Student: Which surface of the target, a DUF503 domain-containing protein, does this 63-residue minibinder cover?

Target: MNIGVLQFSLRLPESHSLKEKRMVVKSLVAQLHNRFNVSAAEVEDQDLWQSAVIGVACVSNDKQHTNEVLNKALAFATTFDLELVESNIEIIDY

Starting binder: SSFTDAELEAMSPKEFFEEIKKLLKKAGFSEEEVMDIANRVIRFIVKQQEARKAKKGKKANNQ

Predicted structure:
């Protein structure tokens, strides 16, 4: 069994308020959860209106599958009208 | 396993780690394993946070 954790940082240049940013982040997080059956949340920059850091977690018995799910989740996030700044994945193996 | 819109708006880093613990328990990990794994995830998140702060706050002192 393993847990994969993805953390990625976004810019939202078209967001003009904290409320607008949080609505976009809420939509992204909900769709990540629903499409990929992962845990997801904003983990940093919660008070910034054009920046967000998203954490995503996935557990499986196959390290390659976990990595594939997290990369698909990241690719899906890039379909939003936002800029991907950076991303990092770690897989914790048992 | 679905979150309402209100729950997603209120979700914090603490709540993210609680969801990870739930996910691990559902997968059959022991309580001790769950706590160990959650702490390792926290360390990963903090490490990336510190790396971002270092990039933003880097200054040269030329005096």

Tutor: Mostly a face of beta strands, with hydrophobic target residues such as I3, V5, V43 and A57 alongside polar Q7, S39 and E44. The binder's second and third helices lie across it. Every structure and binding outcome here is a computed prediction, not a measurement. Each candidate is compared with the reference, meaning the best design so far.

Student: What does R40V/Q49H do?

Tutor: It comes out far behind in the prediction. In the reference, these third-helix residues rest against the target's I92 and E44, respectively. The candidate cannot be placed reliably on the target, so its new contacts are unknown, and either substitution could be responsible.

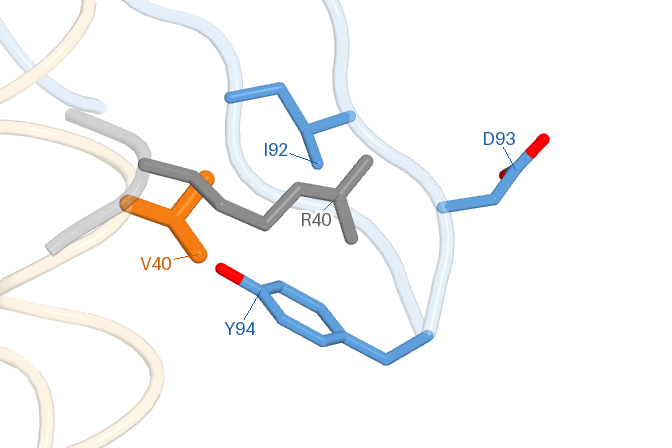
R40V is shown near target I92, D93 and Y94, with the old side chain gray, the new one orange and target residues blue. Only one of the repeated predictions is pictured each time, with dashes for its possible hydrogen bonds; the text goes by what most predictions agree on, which may be fewer bonds.

Student: And V41Y?

Tutor: That comes out behind. The binder's V41, on the third helix, meets target V5, while the tyrosine version has no dependable pose. A large ring probably crowds a spot suited to a compact hydrophobic group.

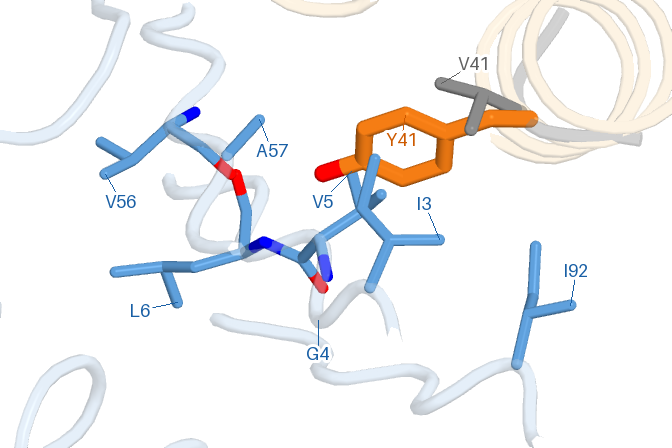
V41Y is overlaid on the reference pose near target I3, V5 and A57.

Student: How does E9D/F16Y fare?

Tutor: It falls far behind, with its placement unresolved. Binder E9, on the first helix, touches target K26, and F16, on the second, covers target S39 to A41, V43 and G55 to A57. An added hydroxyl may be hard to bury on that mostly nonpolar patch, though E9D could contribute.

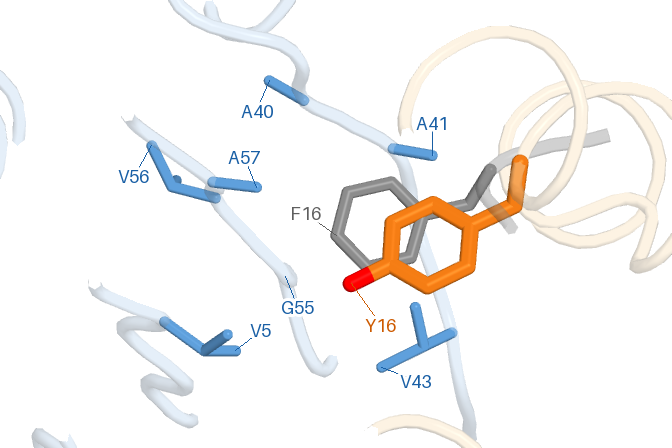
F16Y is overlaid on the reference pose near target A41, V43 and G55.

Student: What about I20Y/Q48E?

Tutor: The prediction puts it far behind. Binder I20 lies against target A57, while Q48 touches target Q7 and hydrogen-bonds to N88. The new contacts are uncertain, but extra bulk beside that alanine or a negative charge near the target's glutamates could be costly.

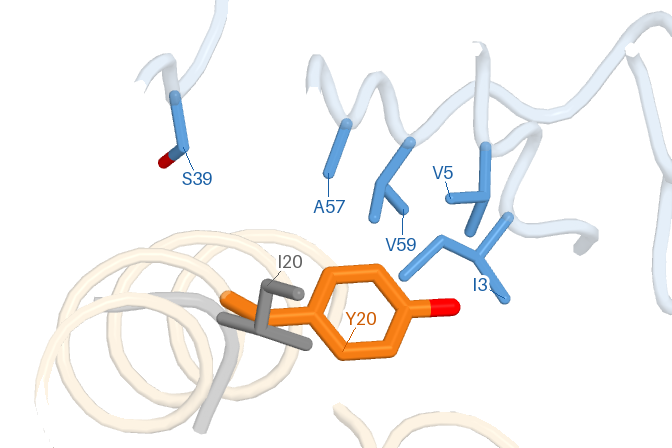
I20Y is overlaid on the reference pose near target S39, A57 and V59.

Student: Where does E19Q/I45Y land?

Tutor: Behind the reference. Binder E19 only grazes target S39, whereas I45 sits against target Q7. The pair removes a charge and adds a ring, and without a trustworthy pose the contacts cannot say which matters.

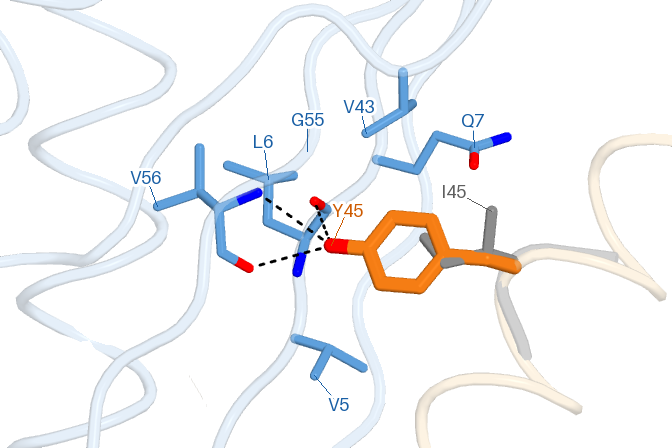
I45Y is shown with target V5, Q7 and V43.

Student: And F16V/I45Q?

Tutor: It also comes out behind, with no settled placement. Valine probably covers less of the patch around target A41 and G55 than phenylalanine does, while glutamine makes the binder more polar opposite target Q7.

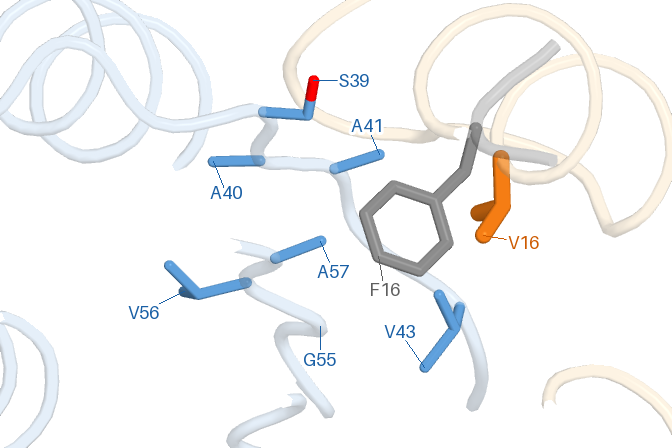
F16V is overlaid on the reference pose near target A41, G55 and A57.

Student: What happens with I37E?

Tutor: It ends up far behind. The binder's I37, on the third helix, leans on target Y94. The glutamate's position is uncertain, but this single substitution suggests that a negative charge is a poor replacement for hydrophobic contact with that ring.

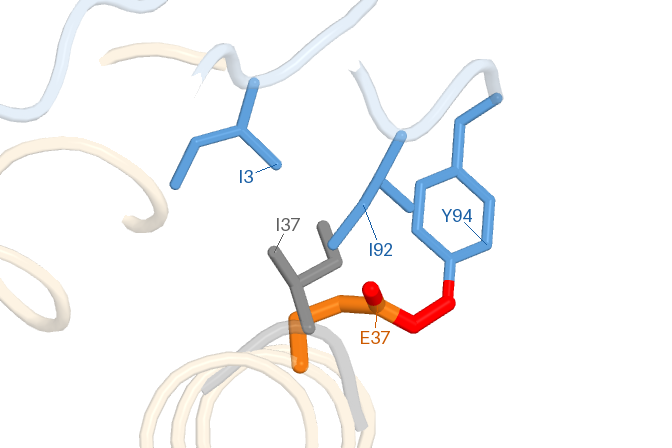
I37E is shown with target I3, I92 and Y94.

Student: How about F16V/I45H?

Tutor: This pair comes out behind and cannot be placed confidently. Histidine opposite target Q7 fares much as glutamine does. Losing the binder's broadly contacting F16 ring may be the shared cause, although both candidates also lose I45.

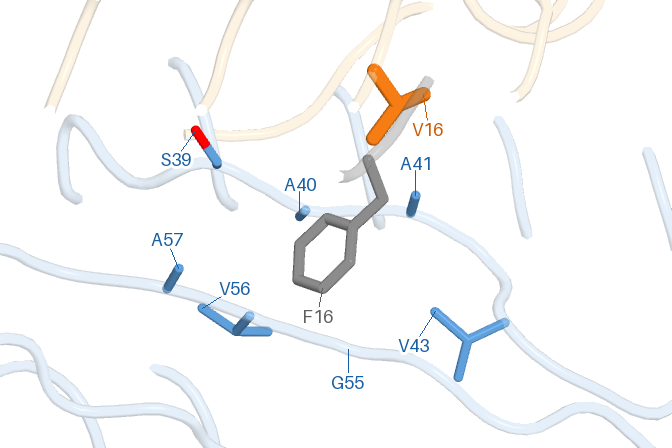
F16V is overlaid on the reference pose near target S39, V43 and V56.

Student: What comes of F16T/Q48Y?

Tutor: It drops far behind, leaving no reliable pose. Small, polar threonine replaces the ring over target A41, and tyrosine replaces the amide that hydrogen-bonds to target N88. Either loss could hurt.

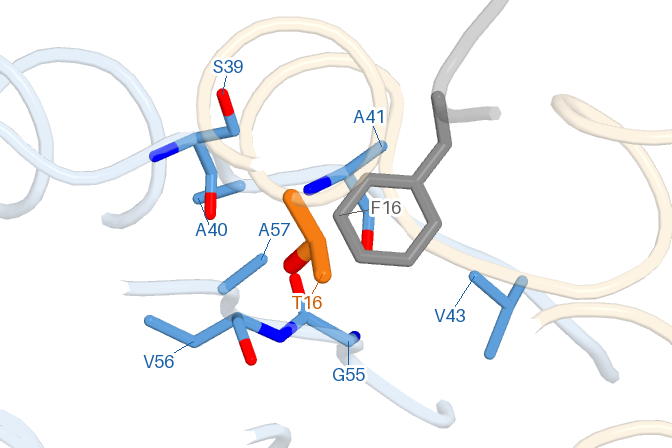
F16T is overlaid on the reference pose near target A40, A41 and G55.

Student: And V41W/I45N?

Tutor: The prediction places it behind. The original residues meet target V5 and Q7, respectively, and the new arrangement is unclear. Tryptophan may crowd binder position 41, as inferred for tyrosine, but the asparagine's effect cannot be separated out.

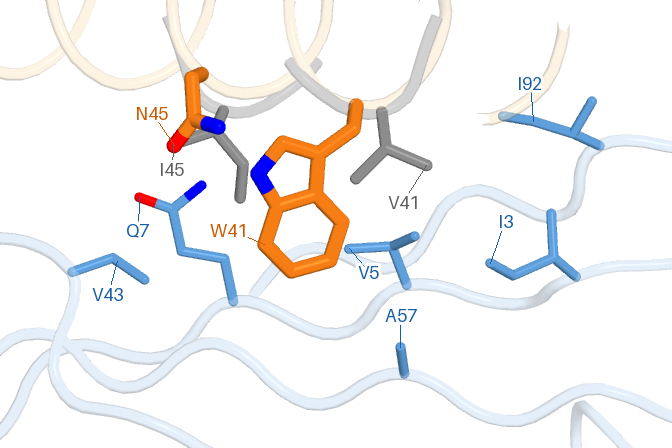
V41W/I45N is overlaid on the reference pose near target I3, V5 and Q7.

Student: What does F16N/F29W give?

Tutor: A candidate that is far behind and lacks a clear placement. Asparagine seems a poor match for the mostly nonpolar patch under binder F16. Tryptophan also enlarges the binder's loop residue F29, which touches target M1 and Y94.

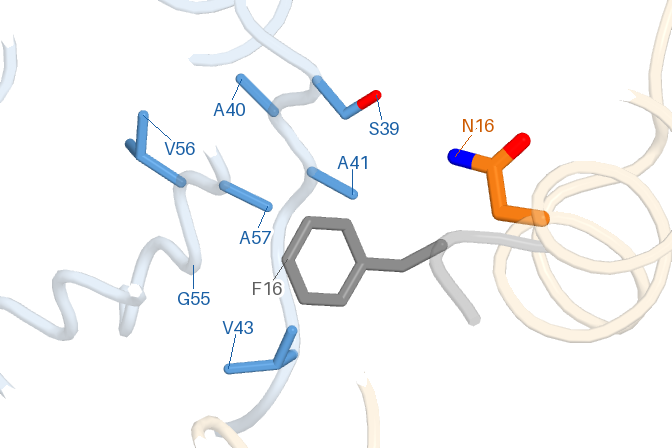
F16N is overlaid on the reference pose near target A41, V43 and A57.

Student: How does P13Y/F16T compare?

Tutor: It comes out behind. Binder P13 and F16 both touch target V43 from the second helix. Their replacements cannot be located with confidence, but a ring at position 13 apparently does not make up for removing one at 16.

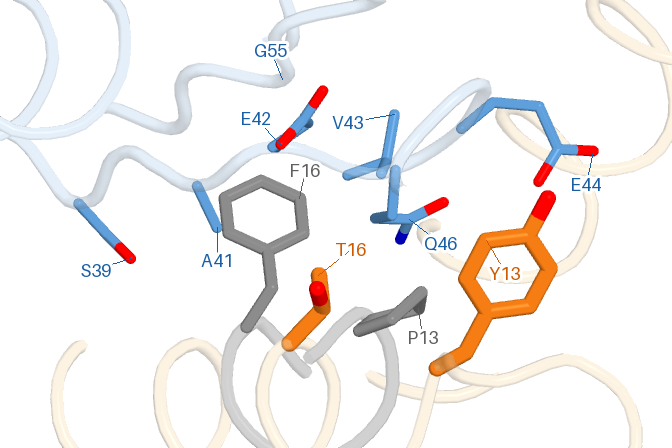
P13Y/F16T is shown with target A41, V43 and Q46.

Student: What about F44I?

Tutor: It comes out ahead and becomes the reference. On the third helix, phenylalanine touches target V5, N88, I89 and E90; isoleucine keeps V5 and E90 and trades the others for I92. The smaller hydrophobic group may let the binder settle differently, since distant contacts change too. Binder E15 gains target A41, while E19 forms a backbone hydrogen bond to target S39, which L23 now touches. Binder M11, F16 and I20 lose their packing against target A41, S39 and A57, respectively.

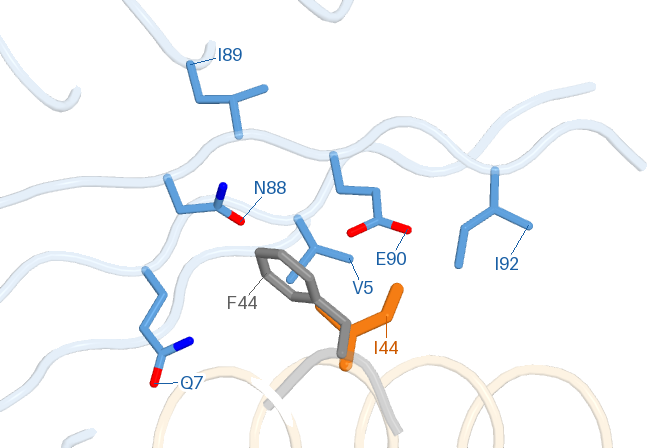
F44I is shown with target V5, N88, E90 and I92.

Student: And I20T/Q49K?

Tutor: This moves ahead, so both substitutions join F44I in the reference. Binder I20 only brushes target S39 and A57, whereas T20 hydrogen-bonds to that serine. Binder K49 stays against target E44, where its positive charge may help, but lacks the glutamine's hydrogen bond to the target's V43 backbone. Elsewhere, binder S12 gains a hydrogen bond to target Q46, and E19 loses its bond to target S39. Neither substitution can be credited alone.

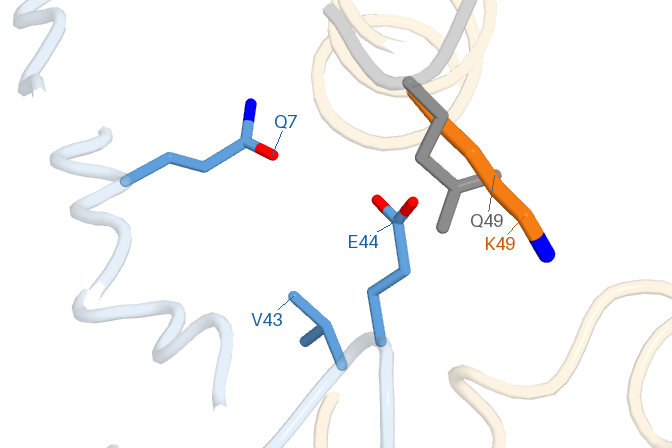
Q49K is shown with target Q7, V43 and E44.

Student: How does I44V do?

Tutor: It comes out about level, so the reference keeps I44. Valine reaches the same target residues, V5, E90 and I92, suggesting that either branched side chain suits the site. Binder S12 loses its hydrogen bond to target Q46 without evident cost.

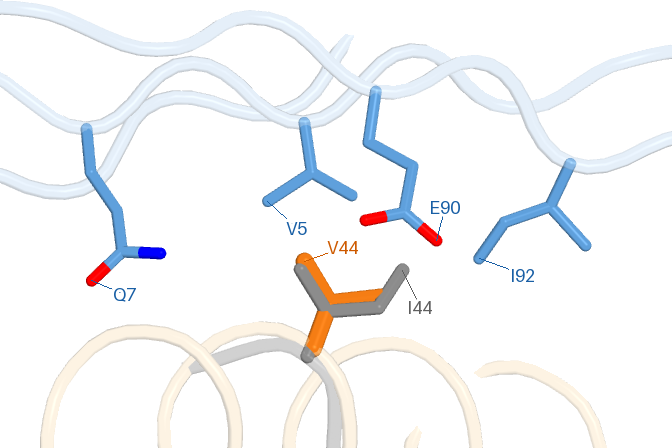
I44V is shown with target V5, E90 and I92.

Student: What happens with F29M/E33R?

Tutor: The prediction is essentially a tie, and neither is kept. Binder position 29 trades target M1 and V59 for Y94, while position 33 touches that tyrosine with either charge. Perhaps that contact depends more on the side chain's carbon stem than on its tip.

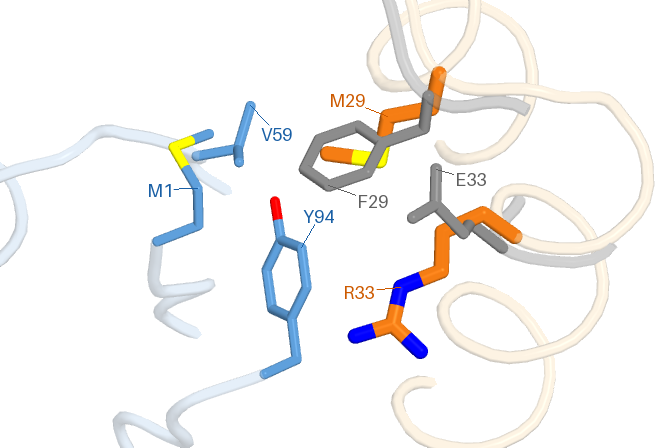
F29M/E33R is shown with target M1, V59 and Y94.

Student: And E15F/I37M?

Tutor: About level, leaving the reference unchanged. Binder position 15 still meets target A41, and methionine preserves the isoleucine's contacts with target I3 and Y94. Together with I37E, this suggests that position 37 needs hydrophobic character more than one exact shape.

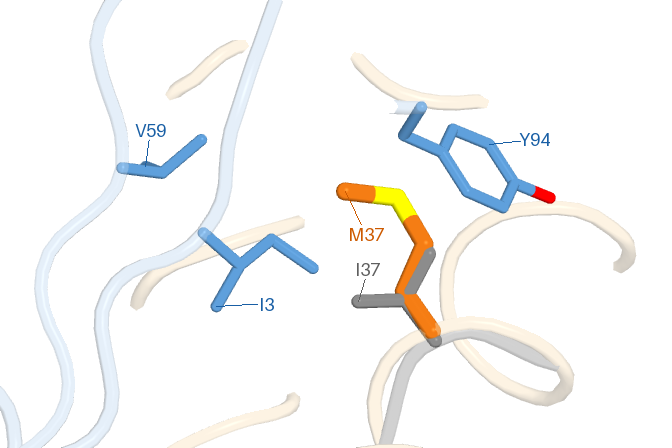
I37M is shown with target I3, V59 and Y94.

Student: Where does F16N/L23W land?

Tutor: Far behind, with no dependable pose. Binder L23 spans target N37 to S39 and A57 to V59, next to the patch under F16. Two broad second-helix contacts change together, and both the polar asparagine and the bulky tryptophan may fit poorly.

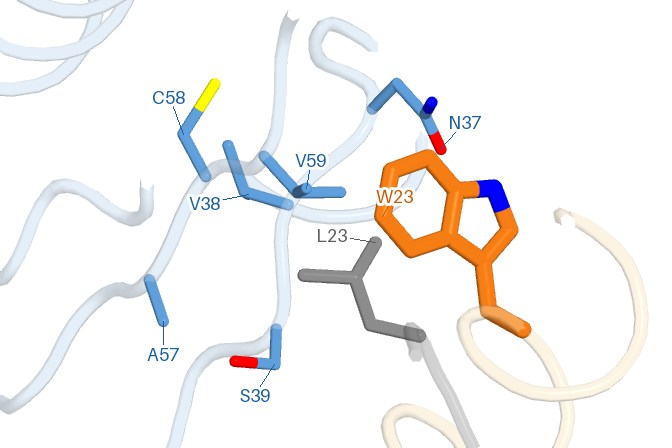
L23W is overlaid on the reference pose near target N37, S39 and V59.

Student: What does M11Y/P13V do?

Tutor: It comes out far ahead and becomes the reference. Binder M11 has no consistent target contact, and Y11 only skims target V43. Binder V13 sits against that valine, which the proline hardly reaches. Binder Q48 and K49 gain hydrogen bonds to target E90 and the V43 backbone, respectively. Replacing proline may help the second helix seat itself, but the substitutions come together, and these modest contact changes do not fully explain so large a gain.

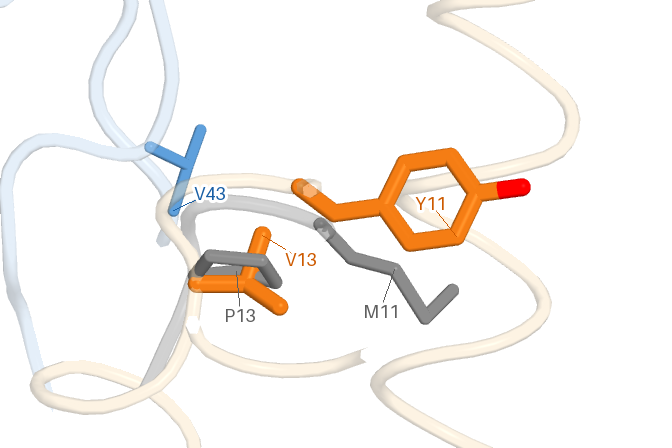
M11Y/P13V is shown with target V43.

Student: Which design is best overall?

Tutor: The one carrying M11Y/P13V/I20T/F44I/Q49K, which comes out far ahead of the start and has a confidently predicted interface.

Its sequence: SSFTDAELEAYSVKEFFEETKKLLKKAGFSEEEVMDIANRVIRIIVKQKEARKAKKGKKANNQ

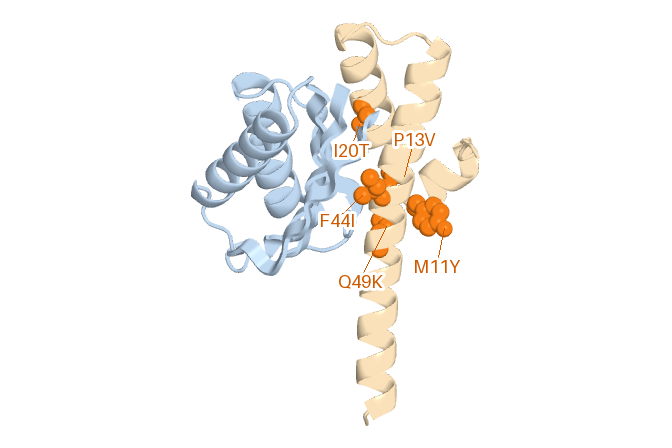
The whole final complex is shown with the target pale blue, the binder pale orange and side chains that differ from the start as orange spheres.

Student: So what does this target want from a binder?

Tutor: The predictions favor closely fitting hydrophobic groups along two helices. On the binder's second helix, that means V13 against target V43, phenylalanine at 16 over the small residues around target A41 and G55, and L23 beside target V59. On the third, they favor isoleucine or methionine at 37 against target I3 and Y94, with valine at 41 and isoleucine or valine at 44 against target V5.

Around these, the favored design matches polar partners. Binder T20 hydrogen-bonds to target S39, Q48 to target E90 and K49 to the target's V43 backbone, while R52 forms a salt bridge with target E44.

The predictions argue against glutamate at binder position 37 and large rings at 41. Every candidate replacing F16 or I45 also falls behind, so keeping both is prudent, although neither is ever substituted alone.